Side-chain requirements of a minibinder directed against a Streptomyces ANTAR domain-containing protein

The target, an ANTAR domain-containing protein from Streptomyces, or possibly one domain of it, had the sequence: MGPDRPARAVQAPQTPDATIDQLEAEVMQLRHAVESHAVIDQALGVIVTVARVTPDEAWDIVRETSMCTNIKLRRVAESLVAWARSGELPTPIRDALTARLNRPLDR

The starting design, a minibinder of 87 residues, had the sequence: MEIELEGKNVSIVLREEGDRLRIVVRARNEKGEIVEERREASAKDVEEAIRELDRIAEKLLESKFPDIGREIYIMFAAAKYALRLQQ

Modelled complex:
């Protein structure tokens, strides 16, 4: 047991850990990029459901909500996805969204 | 229950008939090719219905429909959300 890194047991030579670390970092970066895109699409799905609009119309609604509130598009999308799960929607976003929907929000 | 979700190229109908939920997806790709996918699930088991929706989406994205892939993701997210509202 050593204070220095790496703290390895004595055993046969292993493949370089730096290569594995690089691959893991690349997977995490790719996962992050996919998740960022997915949250906007999930929010559009929420709007399609509650407003019965097409995805293109849902995009316009979410974009206009972001513009009206000066809240970044991704933050609006995150709020909508969270609202779909928990029922909490920040008041500025809820007011702007309600003004653009043909249906009342019951939550 | 009957829920009808209409996109530009994808439509999803969820219809409860007795203890069964019928799932009908229609899709048209940019080449004009059209498919209809039909599945059933227990009306009491939302997670089964979501698994069937995931199977349809996977089939569409892996076949001739990757060119409308973003619409597929959005419409299927909408269908899953609609199912969870029923709980």

The site was largely helical, running from target Ala38 to Pro55 and taking in Ala84 and nearby residues. The binder engaged it through its second helix. Binder Arg70 formed a salt bridge with target Asp41, Ile74 lay against target Asp41, Leu44 and Pro55, and Met75 also met Pro55. Further along, binder Ala78 rested on target Gly45 and Val48 and made a backbone hydrogen bond to Thr49, while binder Tyr81 covered target Val46, Thr49 and Ala84. All structures and binding effects were computed rather than measured, and should be read as predictions.

The first candidate changed glutamate 71 to arginine, and the modeled complex suggested much looser binding than for the starting design. Glu71, on the second helix, had only grazed target Pro55, yet with arginine the binder could not be placed reliably. That slight contact did not explain the loss, although the charge reversal may have contributed.

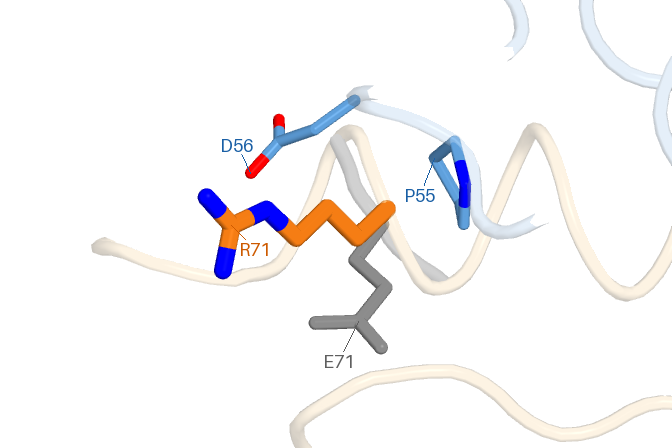
Glutamate 71 to arginine, overlaid on the earlier pose, with the old side chain in gray, the new one in orange, and target Pro55 and Asp56 in blue. Each close-up shows one of several predicted models, with close polar atoms joined by dashes; some don't hold up in repeat predictions, and the text doesn't count them.

With isoleucine 3 to valine, predicted binding rose sharply, and this candidate became the current lead. Both residues, on the first strand, made only marginal contact with target Arg52, so the contacts left the gain unexplained. Valine keeps the branched shape that suits a strand and, being one carbon smaller, may have fitted the binder's own fold better.

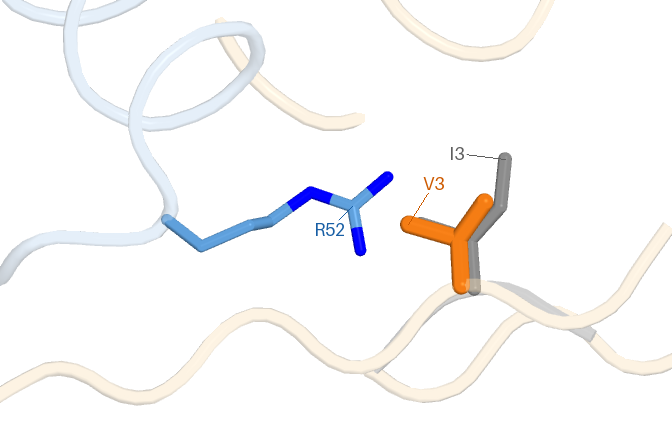
Isoleucine 3 to valine, with target Arg52.

The alanine 82 to serine candidate seemed, in the model, to bind far less strongly than the current lead. Ala82, on the second helix, had just reached target Thr49, and the serine variant had no dependable pose. The added hydroxyl may have lacked a partner, or serine's lower helix propensity may have unsettled this segment.

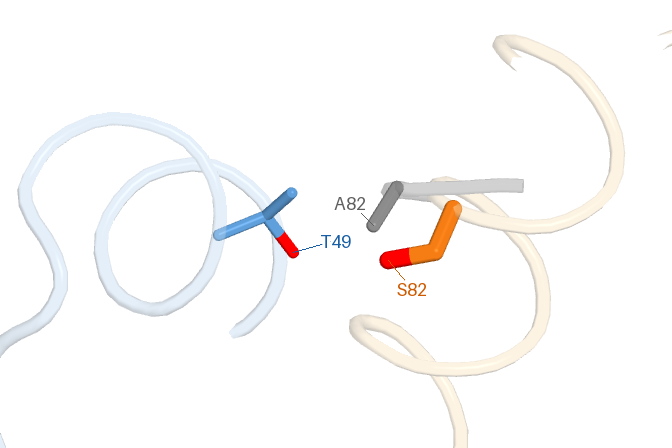
Alanine 82 to serine, with target Thr49.

Were the binder to take on isoleucine 74 to glutamine, the expected result would be a large loss of binding. Ile74 had been seated against target Asp41, Leu44 and Pro55, and no convincing complex emerged without it. A polar amide was probably a poor partner for the nonpolar leucine and proline.

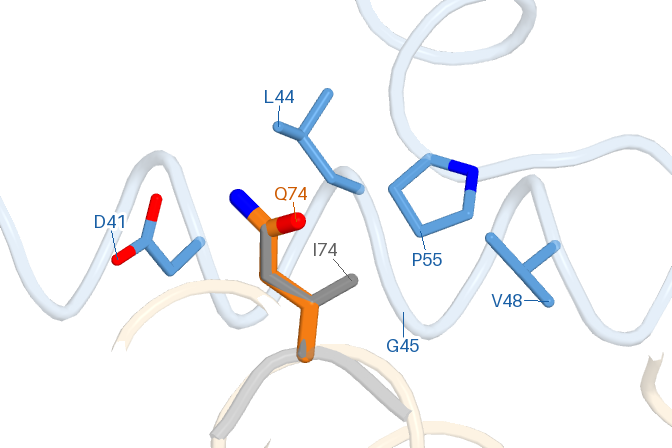
Isoleucine 74 to glutamine, overlaid on the earlier pose, with target Asp41, Leu44, Gly45, Val48 and Pro55.

Modeling suggested that isoleucine 74 to leucine also greatly loosened binding relative to the current lead. The packing on target Asp41, Leu44 and Pro55 again gave way to an uncertain pose. Since leucine matches isoleucine in size and is similarly hydrophobic, the position appeared to depend on where the side chain branched.

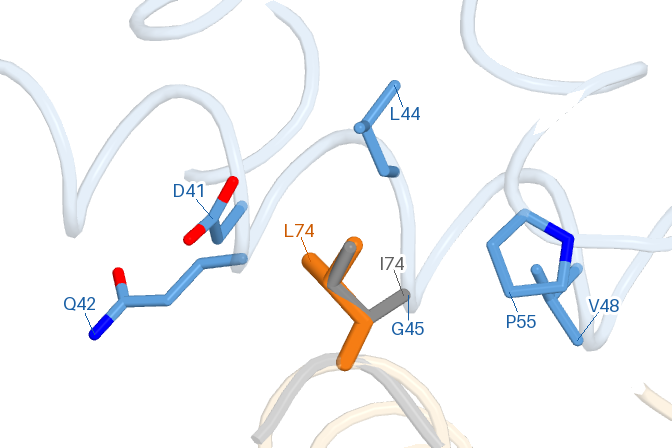
Isoleucine 74 to leucine, overlaid on the earlier pose, with target Asp41, Gln42, Leu44, Gly45, Val48 and Pro55.

On mutation of glutamate 6 to arginine, computed binding went up, and the current lead now carried Val3 and Arg6. This first-strand position brushed target Val53 and Thr54 both before and after, and no salt bridge appeared. With no new contact to account for the gain, removal of a negative charge was one possible cause.

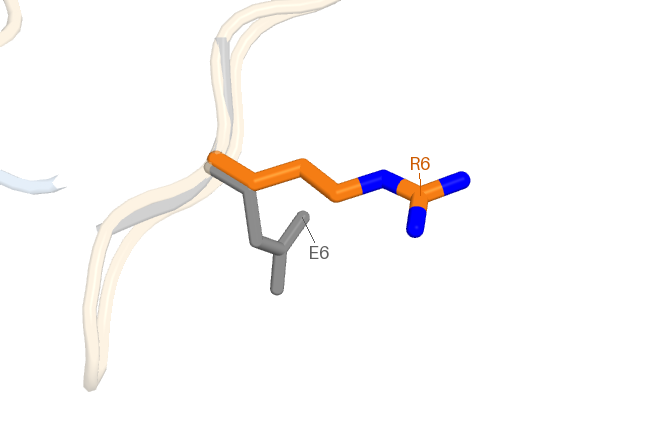
Glutamate 6 to arginine, with no target residue close enough to be drawn.

The leucine 5 to alanine candidate was predicted to bind much more weakly than the current lead. Leu5, on the first strand, had lightly touched target Val48, Thr49 and Arg52, whereas the alanine variant found no reliable placement. The larger side chain may have filled space between the strand, the binder's helix and the target.

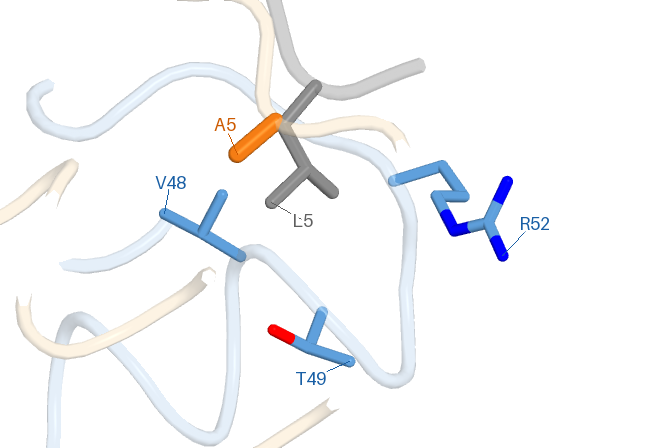
Leucine 5 to alanine, overlaid on the earlier pose, with target Val48, Thr49 and Arg52.

Changing glutamate 4 to aspartate would, by the model, bring a loss of binding. Glu4 had made glancing contact with target Arg52, while Asp4 kept no stable contact with the target. The charge was unchanged, so shorter reach or aspartate's poorer fit to a strand was the likelier cause.

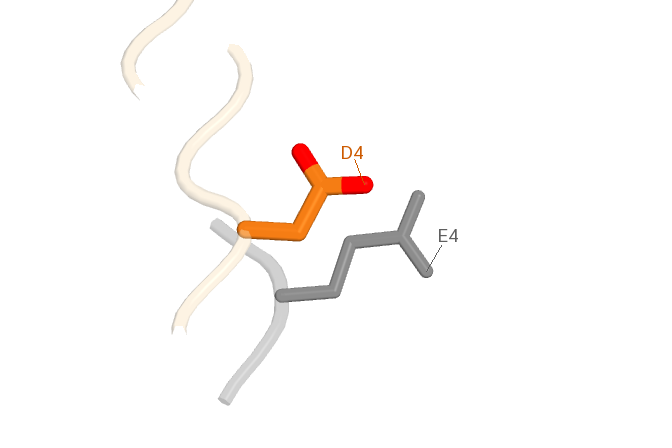
Glutamate 4 to aspartate, with no target residue near enough to show.

The modeled complex indicated that valine 3 to alanine weakened binding against the current lead. The faint contact with target Arg52 disappeared. Taken with the isoleucine result, this suggested an optimum of size at binder position 3, with isoleucine too large and alanine too small.

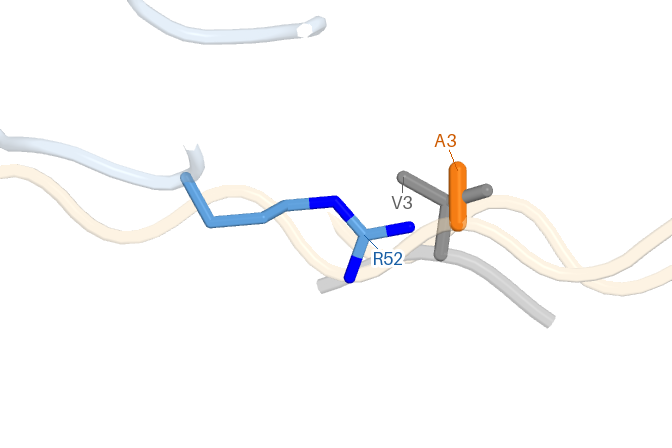
Valine 3 to alanine, with target Arg52.

For alanine 79 to leucine, predicted binding fell steeply. Ala79, on the second helix, had only skimmed target Thr49, and the leucine variant could not be positioned with confidence. The added bulk may have crowded the binder's own structure and disturbed the helix presented to the target.

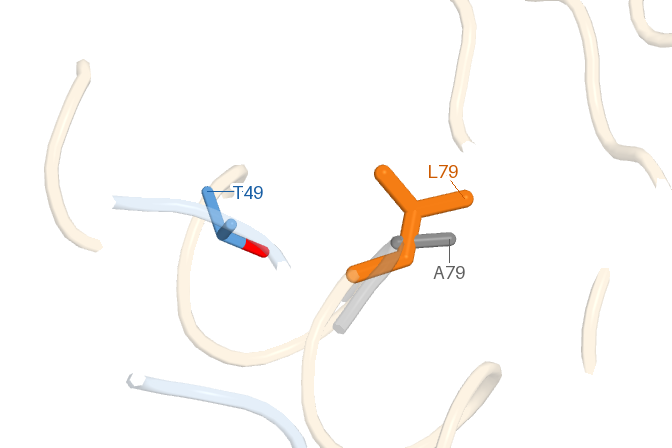
Alanine 79 to leucine, overlaid on the earlier pose, with target Thr49.

The alanine 77 to tyrosine candidate appeared in the model to bind more strongly than the current lead, and replaced it, retaining Val3 and Arg6. Alanine had scarcely reached target Gln42 from the second helix, whereas tyrosine packed against it. Binder Leu5 also settled onto target Val48. The broad aromatic ring probably covered surface that a methyl group had left open, although the closer seating of Leu5 may have contributed.

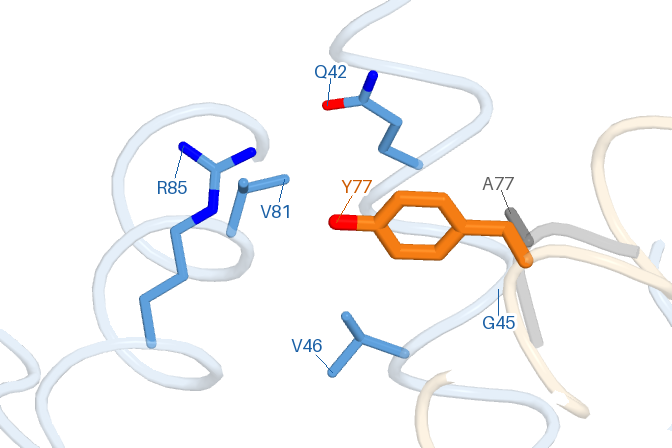
Alanine 77 to tyrosine, with target Gln42, Gly45, Val46, Val81 and Arg85.

Were the binder to adopt tyrosine 81 to leucine, essentially no change in binding would be expected, and the current lead kept its tyrosine. Leucine preserved the packing on target Val46, Thr49 and Ala84 but lost the hydrogen bond that Tyr81 by then made to target Arg107. Elsewhere, binder Tyr77 gained packing on target Gly45, while binder Leu5 lost its packing on Val48. Hydrophobic coverage therefore seemed more important than the hydrogen bond, though these shifts may have offset one another.

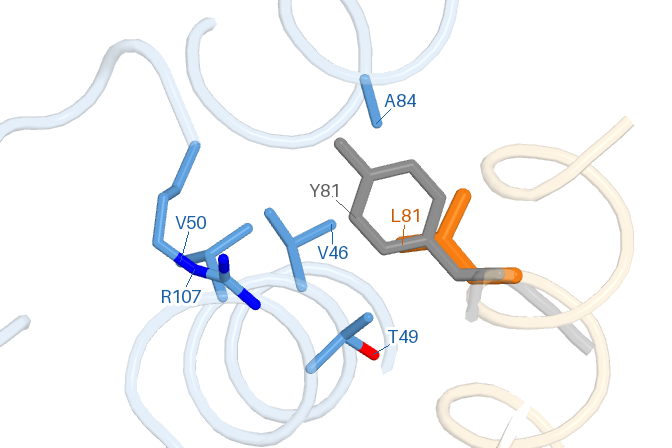
Tyrosine 81 to leucine, with target Val46, Thr49, Val50, Ala84 and Arg107.

The model suggested that arginine 6 to tyrosine left binding about where it was, and Arg6 was retained. Both side chains lay at the fringe of target Val53, Thr54 and Pro55. That an uncharged ring served equally well argued against a need for positive charge.

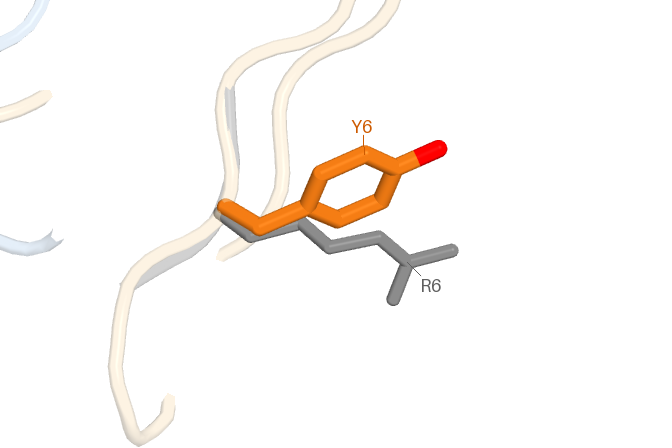
Arginine 6 to tyrosine, with no target residue close enough to be drawn.

With tyrosine 77 to arginine, computed binding dropped far below that of the current lead. Tyr77 had rested on target Gln42, and the arginine variant yielded no trustworthy pose. Size alone was apparently insufficient, perhaps because a flexible, charged side chain was costly to bury where a mostly nonpolar ring had fitted.

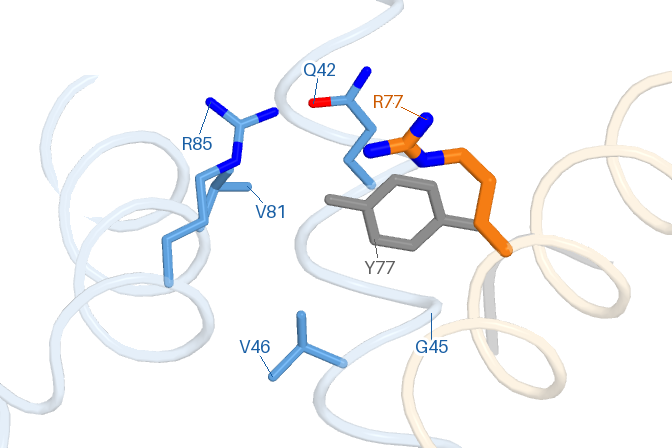
Tyrosine 77 to arginine, overlaid on the earlier pose, with target Gln42, Gly45, Val46, Val81 and Arg85.

The arginine 6 to glutamine candidate was predicted to bind about as strongly as the current lead and was not carried forward. Glutamine stayed in light contact with target Val53 and Thr54 but no longer reached Pro55. Arginine, tyrosine and glutamine were thus comparable, supporting the inference that the earlier gain came from removing glutamate.

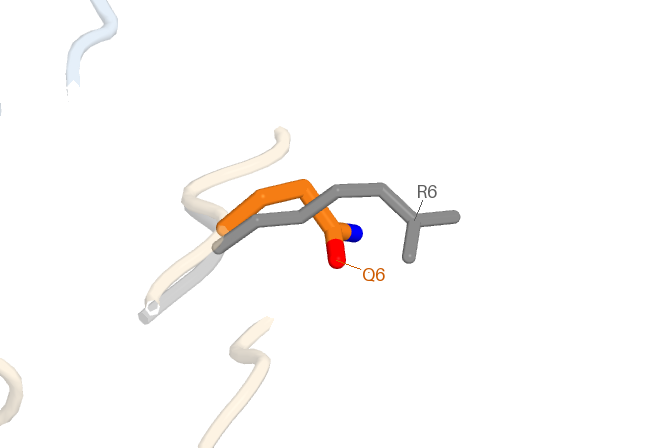
Arginine 6 to glutamine, with no target residue near enough to show.

Mutating alanine 79 to glutamine would, according to the model, cause a severe loss of binding. The slight contact with target Thr49 gave way to a poorly defined complex. As polar glutamine and nonpolar leucine fared alike, lack of room was the simplest interpretation.

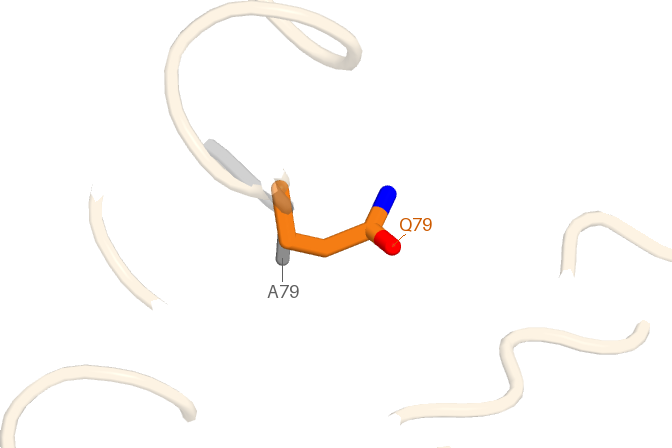
Alanine 79 to glutamine, overlaid on the earlier pose, with no target residue close enough to be drawn.

The modeled complex suggested that leucine 5 to glutamine loosened binding relative to the current lead. Gln5 exchanged packing on target Val48 for a hydrogen bond to Thr49, and binder Tyr77 gained packing on target Gly45. These additions apparently did not repay the lost hydrophobic contact. Together with the alanine result, this pointed to a need for both bulk and nonpolar character.

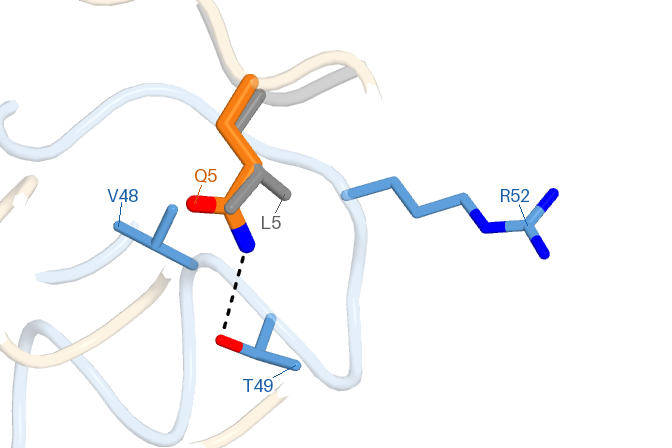
Leucine 5 to glutamine, with target Val48, Thr49 and Arg52.

The best design overall combined isoleucine 3 to valine, glutamate 6 to arginine and alanine 77 to tyrosine. It was predicted to bind far better than the starting design, through a confidently modeled interface, and had the sequence: MEVELRGKNVSIVLREEGDRLRIVVRARNEKGEIVEERREASAKDVEEAIRELDRIAEKLLESKFPDIGREIYIMFYAAKYALRLQQ

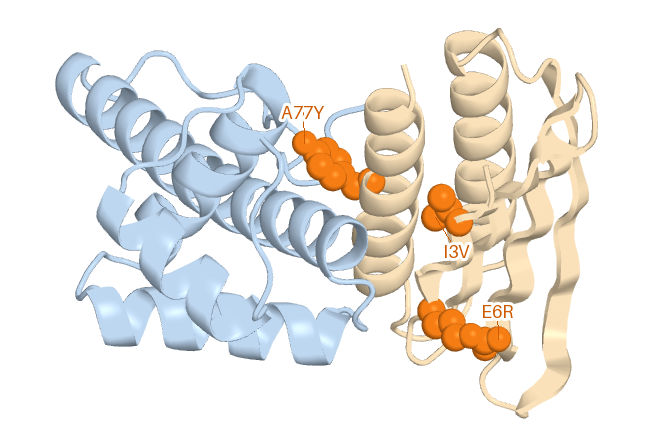
The whole final complex, with the target in pale blue, the binder in pale orange, and the side chains that differ from the start as orange spheres.

Overall, the predictions favored an interface carried by the binder's second helix. At one end, Arg70 paired with target Asp41, Tyr73 packed on target Asp41 and Gln42 and hydrogen bonded to the latter, and Met75 met target Pro55, although none of these binder positions was varied. Among those tested, position 74 called for isoleucine against target Asp41, Leu44 and Pro55, and position 77 did best with tyrosine against target Gln42. Position 81 accepted either tyrosine or leucine over target Val46, Thr49 and Ala84. Alanine was preferred at binder positions 79 and 82, and the untested Ala78 presumably suited the close approach to target Gly45.

On the binder's first strand, the predictions favored valine at position 3, glutamate over aspartate at 4, and leucine at 5 against target Val48. Position 6 tolerated arginine, tyrosine or glutamine but did worse with glutamate. The changes to avoid were glutamine or leucine at 74, arginine at 71 or 77, added bulk at 79, serine at 82, and a small or polar residue at 5. Several of these positions hardly touched the target, so sparse contact was no assurance that a residue could be changed freely.